The target was a BrnT family toxin from Acidobacteriota.

Target sequence: MDNSNFDWDDANILHLAEHQVSPEEAEEVVLGDPMELQFAKSAQGEDRWEYLGETVPGRFLLVVISMRGEKVRVVTAYEPIRRLKLIYLRFRQETNERF

Starting nanobody, numbered sequentially along the chain: QVQLQESGGGLVQAGGSLRLSCAASGSAFLVFPPGWYRQAPGKEREFVAGIRRGGRTNYADSVKGRFTISRDNAKNTVYLQMNSLKPEDTAVYYCAVPQLSFGTGVAFSEDGVLYWGQGTQVTVSS

Here is the predicted structure of the unmutated complex.
């Protein structure tokens, strides 16, 4: 994966590390075919997207992104509760029928 | 900001073909691959075709079977192959990045678009 598309610095790398998530894992979810949970604005009016998906090896993560100029910034990422994993699996089955 | 540049428009006879290109700057292409919209004179912009990160496509009913959307990740480019063109396909064609991927109602309306290209004119003569 090419980090040139993502805005990583010590702040968000360390924040993800608190959840035991690496930058590579978050990128895999964002660039895969994730379930799009939400588009919303932060308190400061920044556009944010919430995704639920899996890394290449199959780890399930919830990933929140924003845009910083032309780059994607990962705001946070963590392992979802089990209910969200079940919802994700149902969504994948339904997506094949919708497209 | 993400910049989108369309090309490939022009004048073509009915039954002919054109291929539109949309080049994107930055990371928007990989996360939010652009789709195609069009606006005929006196009409609202309407969705034409979209492709999402997983490669699945969606088309407006009026173009199904005639138009094909594709992408080239190495060039950050999305294409619209338009075959069997009809005079009613005459419009300004826009590439655009939606807030949410195709398959949601937001992605089909112009209100759900984050970034628009400048547009390219397609004119189909009878």
């Amino acid at each position: 994966m090419d980090n040139s598309n993502f805005d990583w610095d010590d702040a968000n790398i360390l924040h993800l590390a608190e959840h035991q998530v690496s930058p590579e894992e978050a990128e895999e979810v964002v660039l895969g075919d994730p379930m799009e949970l939400q588009f919303a604005k932060s308190a400061q009016g920044e556009d944010r997207w919430e995704y639920l998906g899996e890394t290449v090896p199959g780890r399930f993560l919830l990933v929140v992104i924003s845009m910083r100029g032309e780059k994607v910034r990962v705001v946070t990422a963590y392992e979802p509760i089990r209910r969200l994993k079940l919802i994700y699996l149902r969504f994948r089955q339904e997506t094949n029928e919708r497209f | 900001q993400v910049q989108l540049q369309e090309s490939g428009g022009g004048l073509v006879q009915a039954g002919g073909s054109l291929r539109l290109s949309c080049a994107a700057s930055g990371s928007a292409f990989l996360v939010f691959p652009p789709g195609w919209y069009r606006q005929a004179p006196g009409k609202e912009r309407e969705f034409v075709a979209g492709i999402r990160r997983g490669g699945r496509t969606n088309y407006a009913d009026s173009v199904k079977g005639r138009f094909t959307i594709s992408r080239d990740n190495a060039k950050n480019t999305v294409y619209l192959q338009m075959n069997s063109l009809k005079p009613e396909d005459t419009a300004v064609y826009y590439c655009a990045v939606p807030q949410l991927s195709f398959g949601t109602g937001v992605a089909f309306s112009e209100d759900g678009v984050l970034y628009w290209g400048q547009g390219t004119q397609v004119t189909v003569s009878s």

All structures and binding outcomes here were computed, and none was measured.

The first step, Phe32→Tyr in the nanobody's CDR1 with Ser101→Leu in CDR3, was predicted to weaken binding. Neither the starting design nor this variant docked convincingly, so no contact could explain the difference. The start remained the incumbent.

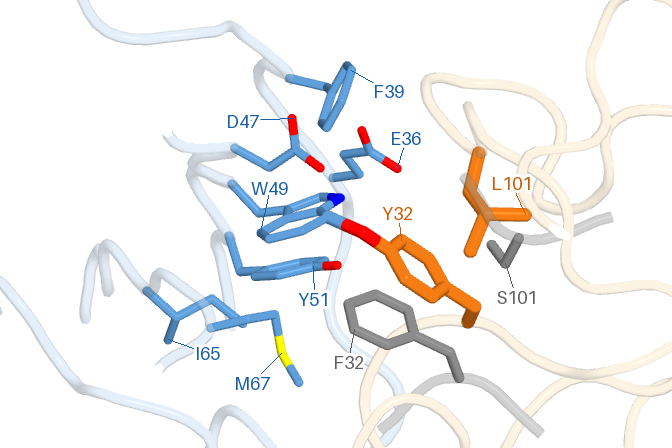
Phe32→Tyr and Ser101→Leu near target Glu36, Trp49 and Tyr51, with old side chains gray, new ones orange and target residues blue. These views use one predicted model apiece and draw its polar contacts as dashes; the discussion ignores those that don't recur across predictions.

Gly26→Leu in CDR1 and Arg52→Lys in CDR2 together weakened predicted binding. One added bulk and the other kept a positive charge, but there was still no reliable pose to interpret.

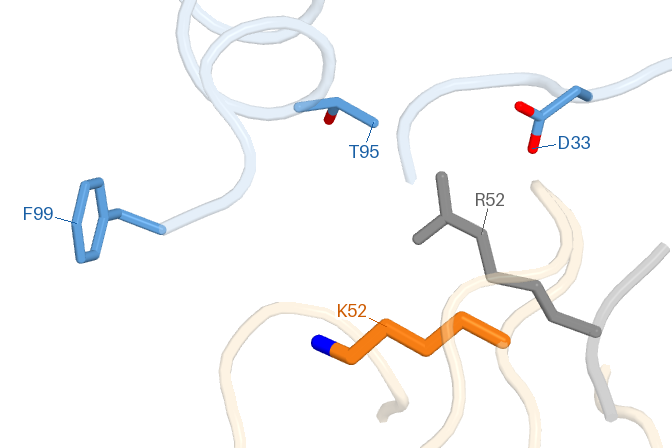
Arg52→Lys with target Asp33, Thr95 and Phe99.

Pairing Gly26→Asn with Arg53→Tyr in CDR2 was also predicted to weaken binding. The placement stayed uncertain, leaving the cause unknown.

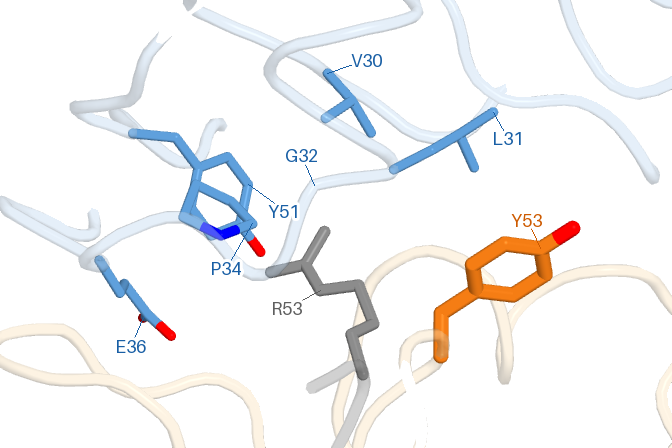
Arg53→Tyr with target Leu31, Gly32 and Pro34.

Arg56→Ser in CDR2 with Gly112→Asn in CDR3 left predicted binding essentially unchanged. No dependable interface appeared, and the start was kept.

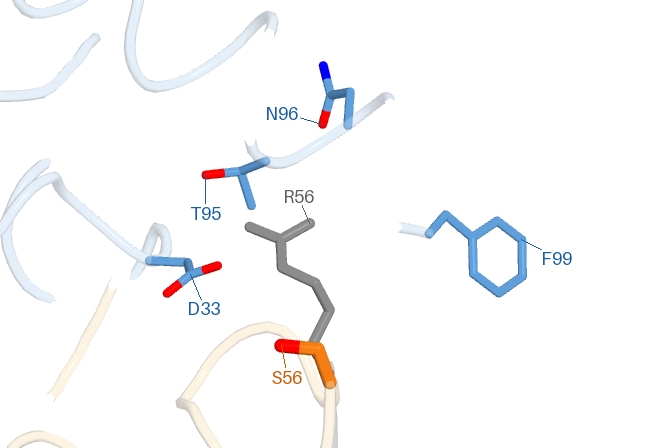
Arg56→Ser with target Asp33, Thr95 and Phe99.

The next step, Thr57→Ala in CDR2 and Pro98→Ile in CDR3, was predicted to strengthen binding and became the incumbent. A credible pose emerged, although Ala57 only grazed target Phe99 and Ile98 made no consistent contact. Removing proline's backbone constraint may have let CDR3 settle differently, but the two substitutions were not separated.

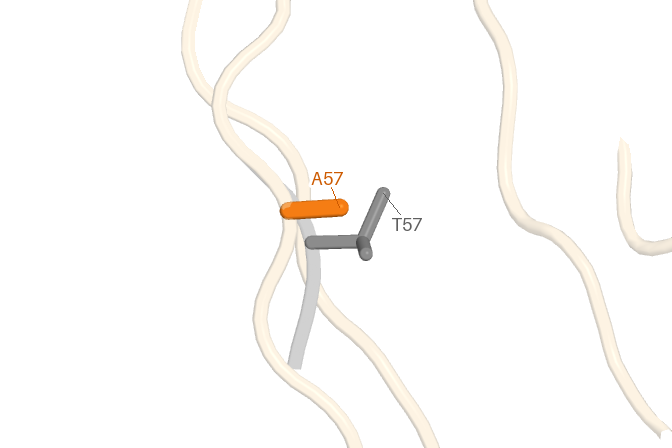
Thr57→Ala, with no target residue near enough to draw.

Leu30→Ile in CDR1 with Gly54→Leu in CDR2 strengthened predicted binding, and both were carried forward. Ile30 kept leucine's contacts with target Asn5 and Leu31 but lost Phe6. Where Gly54 had only brushed target Asp33, Leu54 rested against Gly32 and Asp33 and hydrogen-bonded to the latter through its backbone. Binder Arg53 added another backbone bond to Asp33, and Arg52 reached target Phe99. This closer CDR2 fit plausibly outweighed the loss of a salt bridge from binder Arg56 to Asp33.

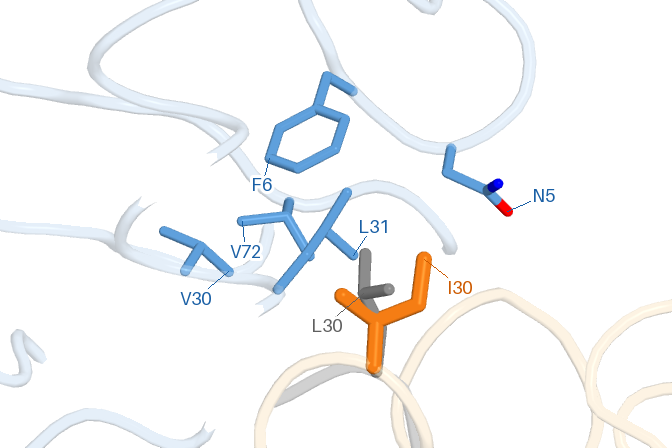
Leu30→Ile with target Asn5, Phe6 and Leu31.

Arg56→Ser combined with Phe108→Leu in CDR3 was predicted to weaken binding. Arg56 had lightly touched target Thr95 and Asn96, whereas serine skimmed Phe99. Leu108 lost phenylalanine's packing against target Phe99, and binder Arg52 lost both its salt bridge to Asp33 and its hydrogen bond to the Pro34 backbone.

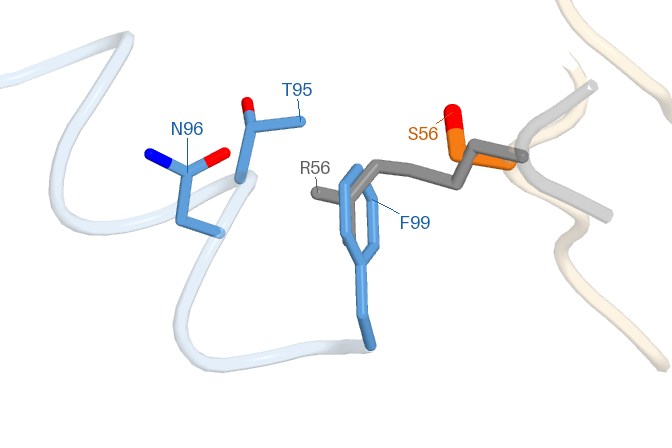
Arg56→Ser with target Thr95, Asn96 and Phe99.

Arg56→Gly, again with Phe108→Leu, likewise weakened predicted binding. The same contacts disappeared, along with a hydrogen bond from binder Gln99 to target Trp49. Both steps shortened residue 56 and changed residue 108, so neither position could be blamed alone.

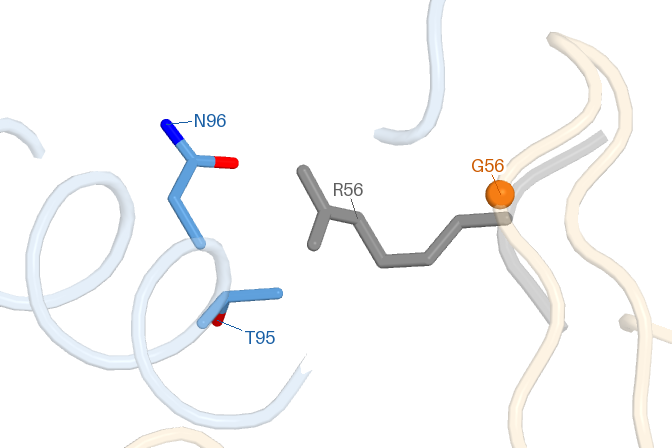
Arg56→Gly with target Thr95 and Asn96.

With Ala28→Val in CDR1 and Gly112→Ser in CDR3, binding was predicted to strengthen, giving a new incumbent. Valine, like alanine, only grazed target Met67, and residue 112 stayed without a lasting contact. Binder Leu100 took over from Gln99 in packing against target Glu36. These small shifts did not clearly explain the gain.

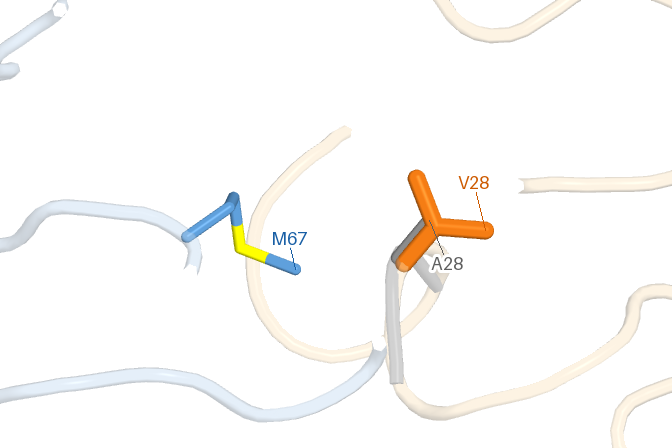
Ala28→Val with target Met67.

Gly26→Arg with Leu54→Tyr was predicted to weaken binding sharply, and the reliable pose vanished. Gly26 had lain at the edge of target Glu70, and Leu54 against Gly32 and Asp33. Either larger side chain might have disrupted the fit. Every replacement of Gly26 had come in an unfavorable pair, though always with another substitution.

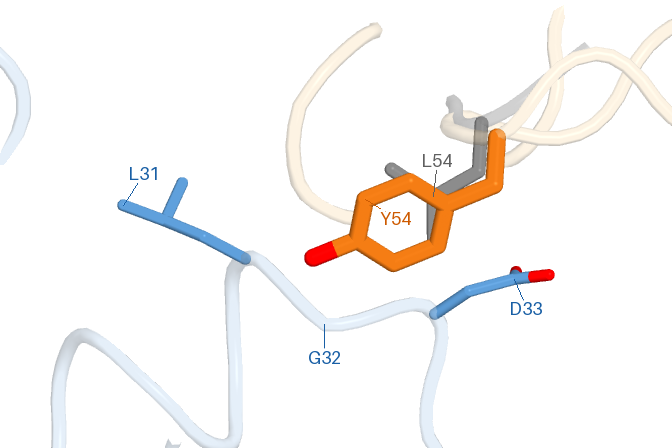
Leu54→Tyr with target Leu31, Gly32 and Asp33.

A large weakening of binding was predicted for Ser27→Thr in CDR1 with Leu114→Val in CDR3. Ser27 had hydrogen-bonded to target Asn5 and the backbones of Asn5 and Glu70, while Leu114 had just reached Trp49. The variant no longer docked convincingly. Threonine keeps the hydroxyl, but its extra methyl may have crowded this polar site.

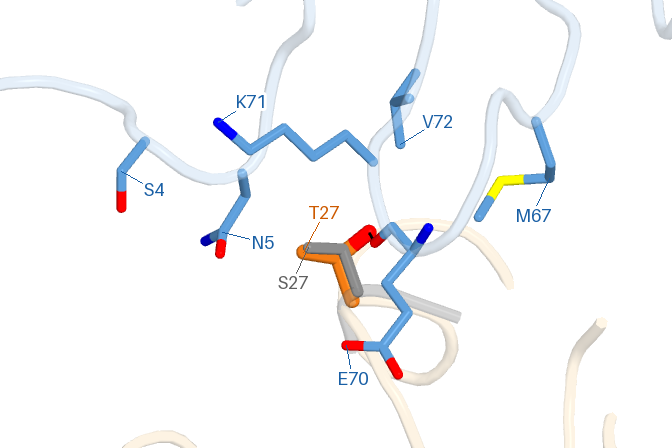
Ser27→Thr with target Asn5, Glu70 and Val72.

Ile51→Val and Arg52→Ser, both in CDR2, greatly weakened predicted binding and left no trustworthy pose. Ile51 had made only glancing contact with target Phe99. Arg52 had packed against Asp33 and Phe99, formed a salt bridge with Asp33 and bonded to the Pro34 backbone. Serine lacks that reach and charge, making it the likelier cause.

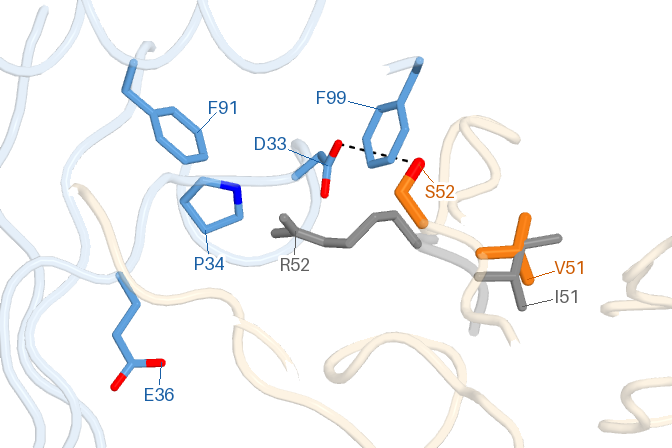
Ile51→Val and Arg52→Ser with target Asp33, Pro34 and Phe99.

Val31→Gln in CDR1 with Gln99→Val in CDR3 was predicted to weaken binding severely, again without a settled pose. Val31 had nestled among target Tyr51, Ile65 and Val72, a largely nonpolar patch probably ill suited to an amide. Binder Gln99 had packed against target Phe39 and Trp49 and hydrogen-bonded to Trp49, a bond that valine's side chain cannot make.

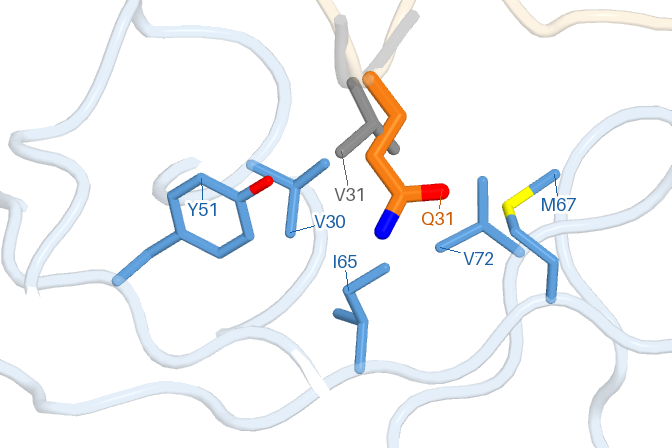
Val31→Gln laid onto the earlier design's pose, with target Tyr51, Ile65 and Val72.

Val31→Tyr with Ser101→Arg also weakened predicted binding greatly, and the docking became uncertain. Ser101 had only skirted target Glu36, and an opposite charge there did not rescue the pair. Together with the glutamine result, this suggested that the patch holding binder Val31 preferred a compact hydrophobic group.

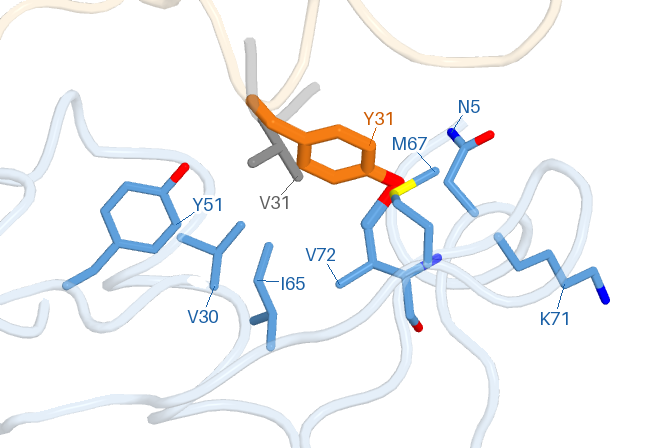
Val31→Tyr with target Tyr51, Ile65 and Val72.

For Ser27→Asp with Phe108→Gln, the prediction was much weaker binding. Asp27 still lay against target Asn5 and kept the backbone-to-backbone bond with Glu70, but serine's other hydrogen bonds were gone. Gln108 lost the packing on target Phe99, and binder Arg56 lost a bond to the Arg98 backbone. A new backbone bond from binder Gly26 to Glu70 evidently did not compensate.

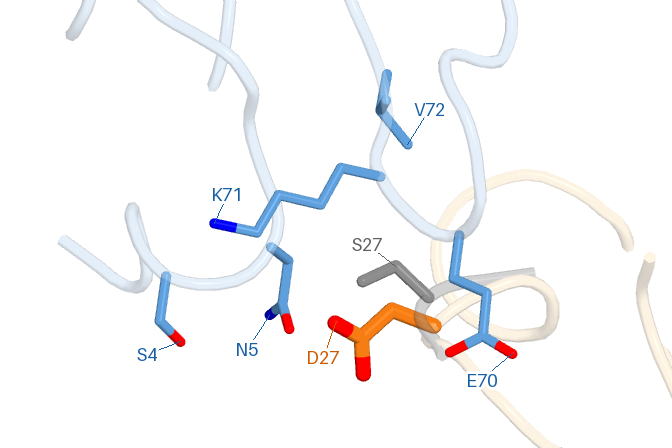
Ser27→Asp with target Ser4, Asn5 and Glu70.

Gln99→Tyr with Phe108→Leu was predicted to strengthen binding, and this variant became the incumbent. Glutamine had contacted target Phe39 and Trp49. Tyrosine packed against Glu36, Gln38, Trp49 and Tyr51 and hydrogen-bonded to the backbones of Leu37, Gln38 and Glu50, its ring and hydroxyl seemingly suiting these strands. Binder Phe102 gained a backbone pairing with Leu37, and Val31 traded packing on Tyr51 for a backbone bond to it. Arg52 lost its Asp33 salt bridge and Pro34 bond. Leu108 this time kept contact with target Phe99. Tyrosine was the likelier source of the gain, although it was not tested alone.

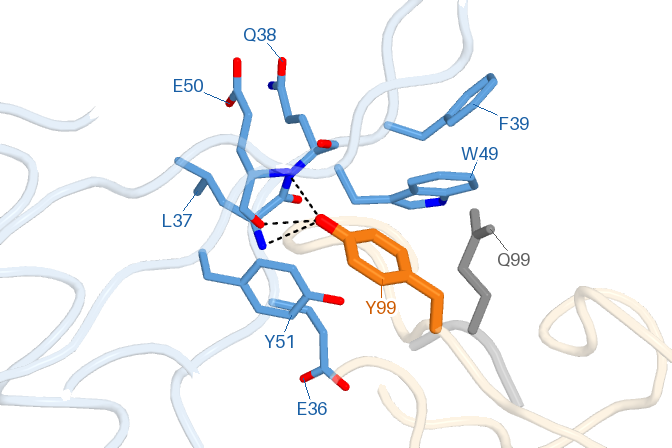
Gln99→Tyr with target Glu36, Leu37, Gln38, Trp49, Glu50 and Tyr51.

Ser27→Gly with Tyr99→Glu was predicted to weaken binding markedly. Gly27 retained only the backbone pairing with target Glu70. Glu99 still touched Glu36 and Trp49, but lost tyrosine's three hydrogen bonds and brought a negative charge close to Glu36, probably causing repulsion. The salt bridge from binder Arg52 to Glu36 and the Phe102 pairing with Leu37 also disappeared, and a few new contacts around CDR1 did not offset the losses.

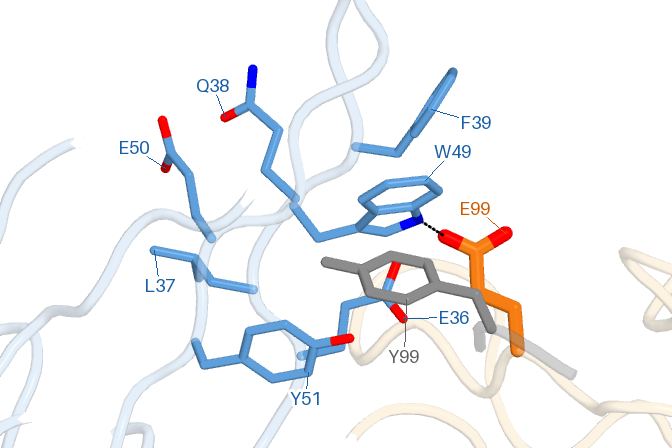
Tyr99→Glu with target Glu36, Trp49 and Tyr51.

Val28→Ala with Arg56→Ser weakened predicted binding. Residue 28 grazed target Met67 either way, but serine lost arginine's packing on Thr95, and binder Phe102 lost contact with Met35. Arginine's reach may have mattered once the design had a stable pose, though the reversal at 28 could also have contributed.

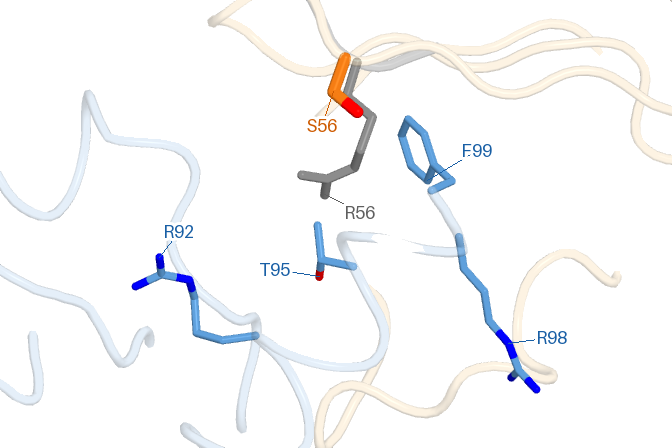
Arg56→Ser with target Arg92, Thr95, Arg98 and Phe99.

The best design was therefore the incumbent established by Gln99→Tyr and Phe108→Leu, which also carried Ala28→Val, Leu30→Ile, Gly54→Leu, Thr57→Ala, Pro98→Ile and Gly112→Ser. It had a confidently modelled interface and was predicted to bind far more strongly than the start.

Final sequence: QVQLQESGGGLVQAGGSLRLSCAASGSVFIVFPPGWYRQAPGKEREFVAGIRRLGRANYADSVKGRFTISRDNAKNTVYLQMNSLKPEDTAVYYCAVIYLSFGTGVALSEDSVLYWGQGTQVTVSS

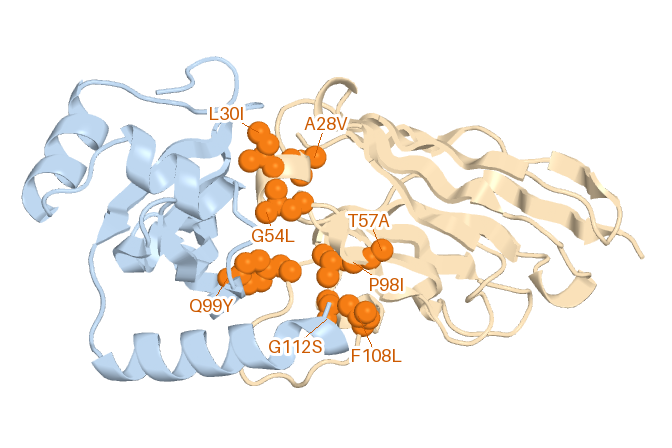
The final complex, with the target pale blue, the binder pale orange and side chains differing from the start as orange spheres.

The predictions favored an interface shared among all three loops, although paired substitutions left each individual preference an inference. In CDR1, they favored a small hydroxyl at binder 27 for target Asn5 and Glu70, and a compact hydrophobe at 31 for Ile65 and Val72, with binder Phe32 against Trp49 and Met67. In CDR2, they favored Arg52 reaching the target's acidic Asp33 and Glu36, Leu54 against Gly32 and Asp33, and a long Arg56 beside Thr95.

In CDR3, the favored residue at 99 was tyrosine, offering a ring to target Trp49 and Tyr51 and hydrogen bonds to the strand backbones. Binder Phe102 covered target Met35, Leu37 and Ile87, while the hydrophobic Ile98, Leu100 and Leu108 gathered around target Phe99. The predictions disfavored pairs that replaced Gly26 or Ser27, put a polar or bulky group at 31, shortened Arg52 or Arg56 in a docked design, or placed an acid at binder 99 beside target Glu36.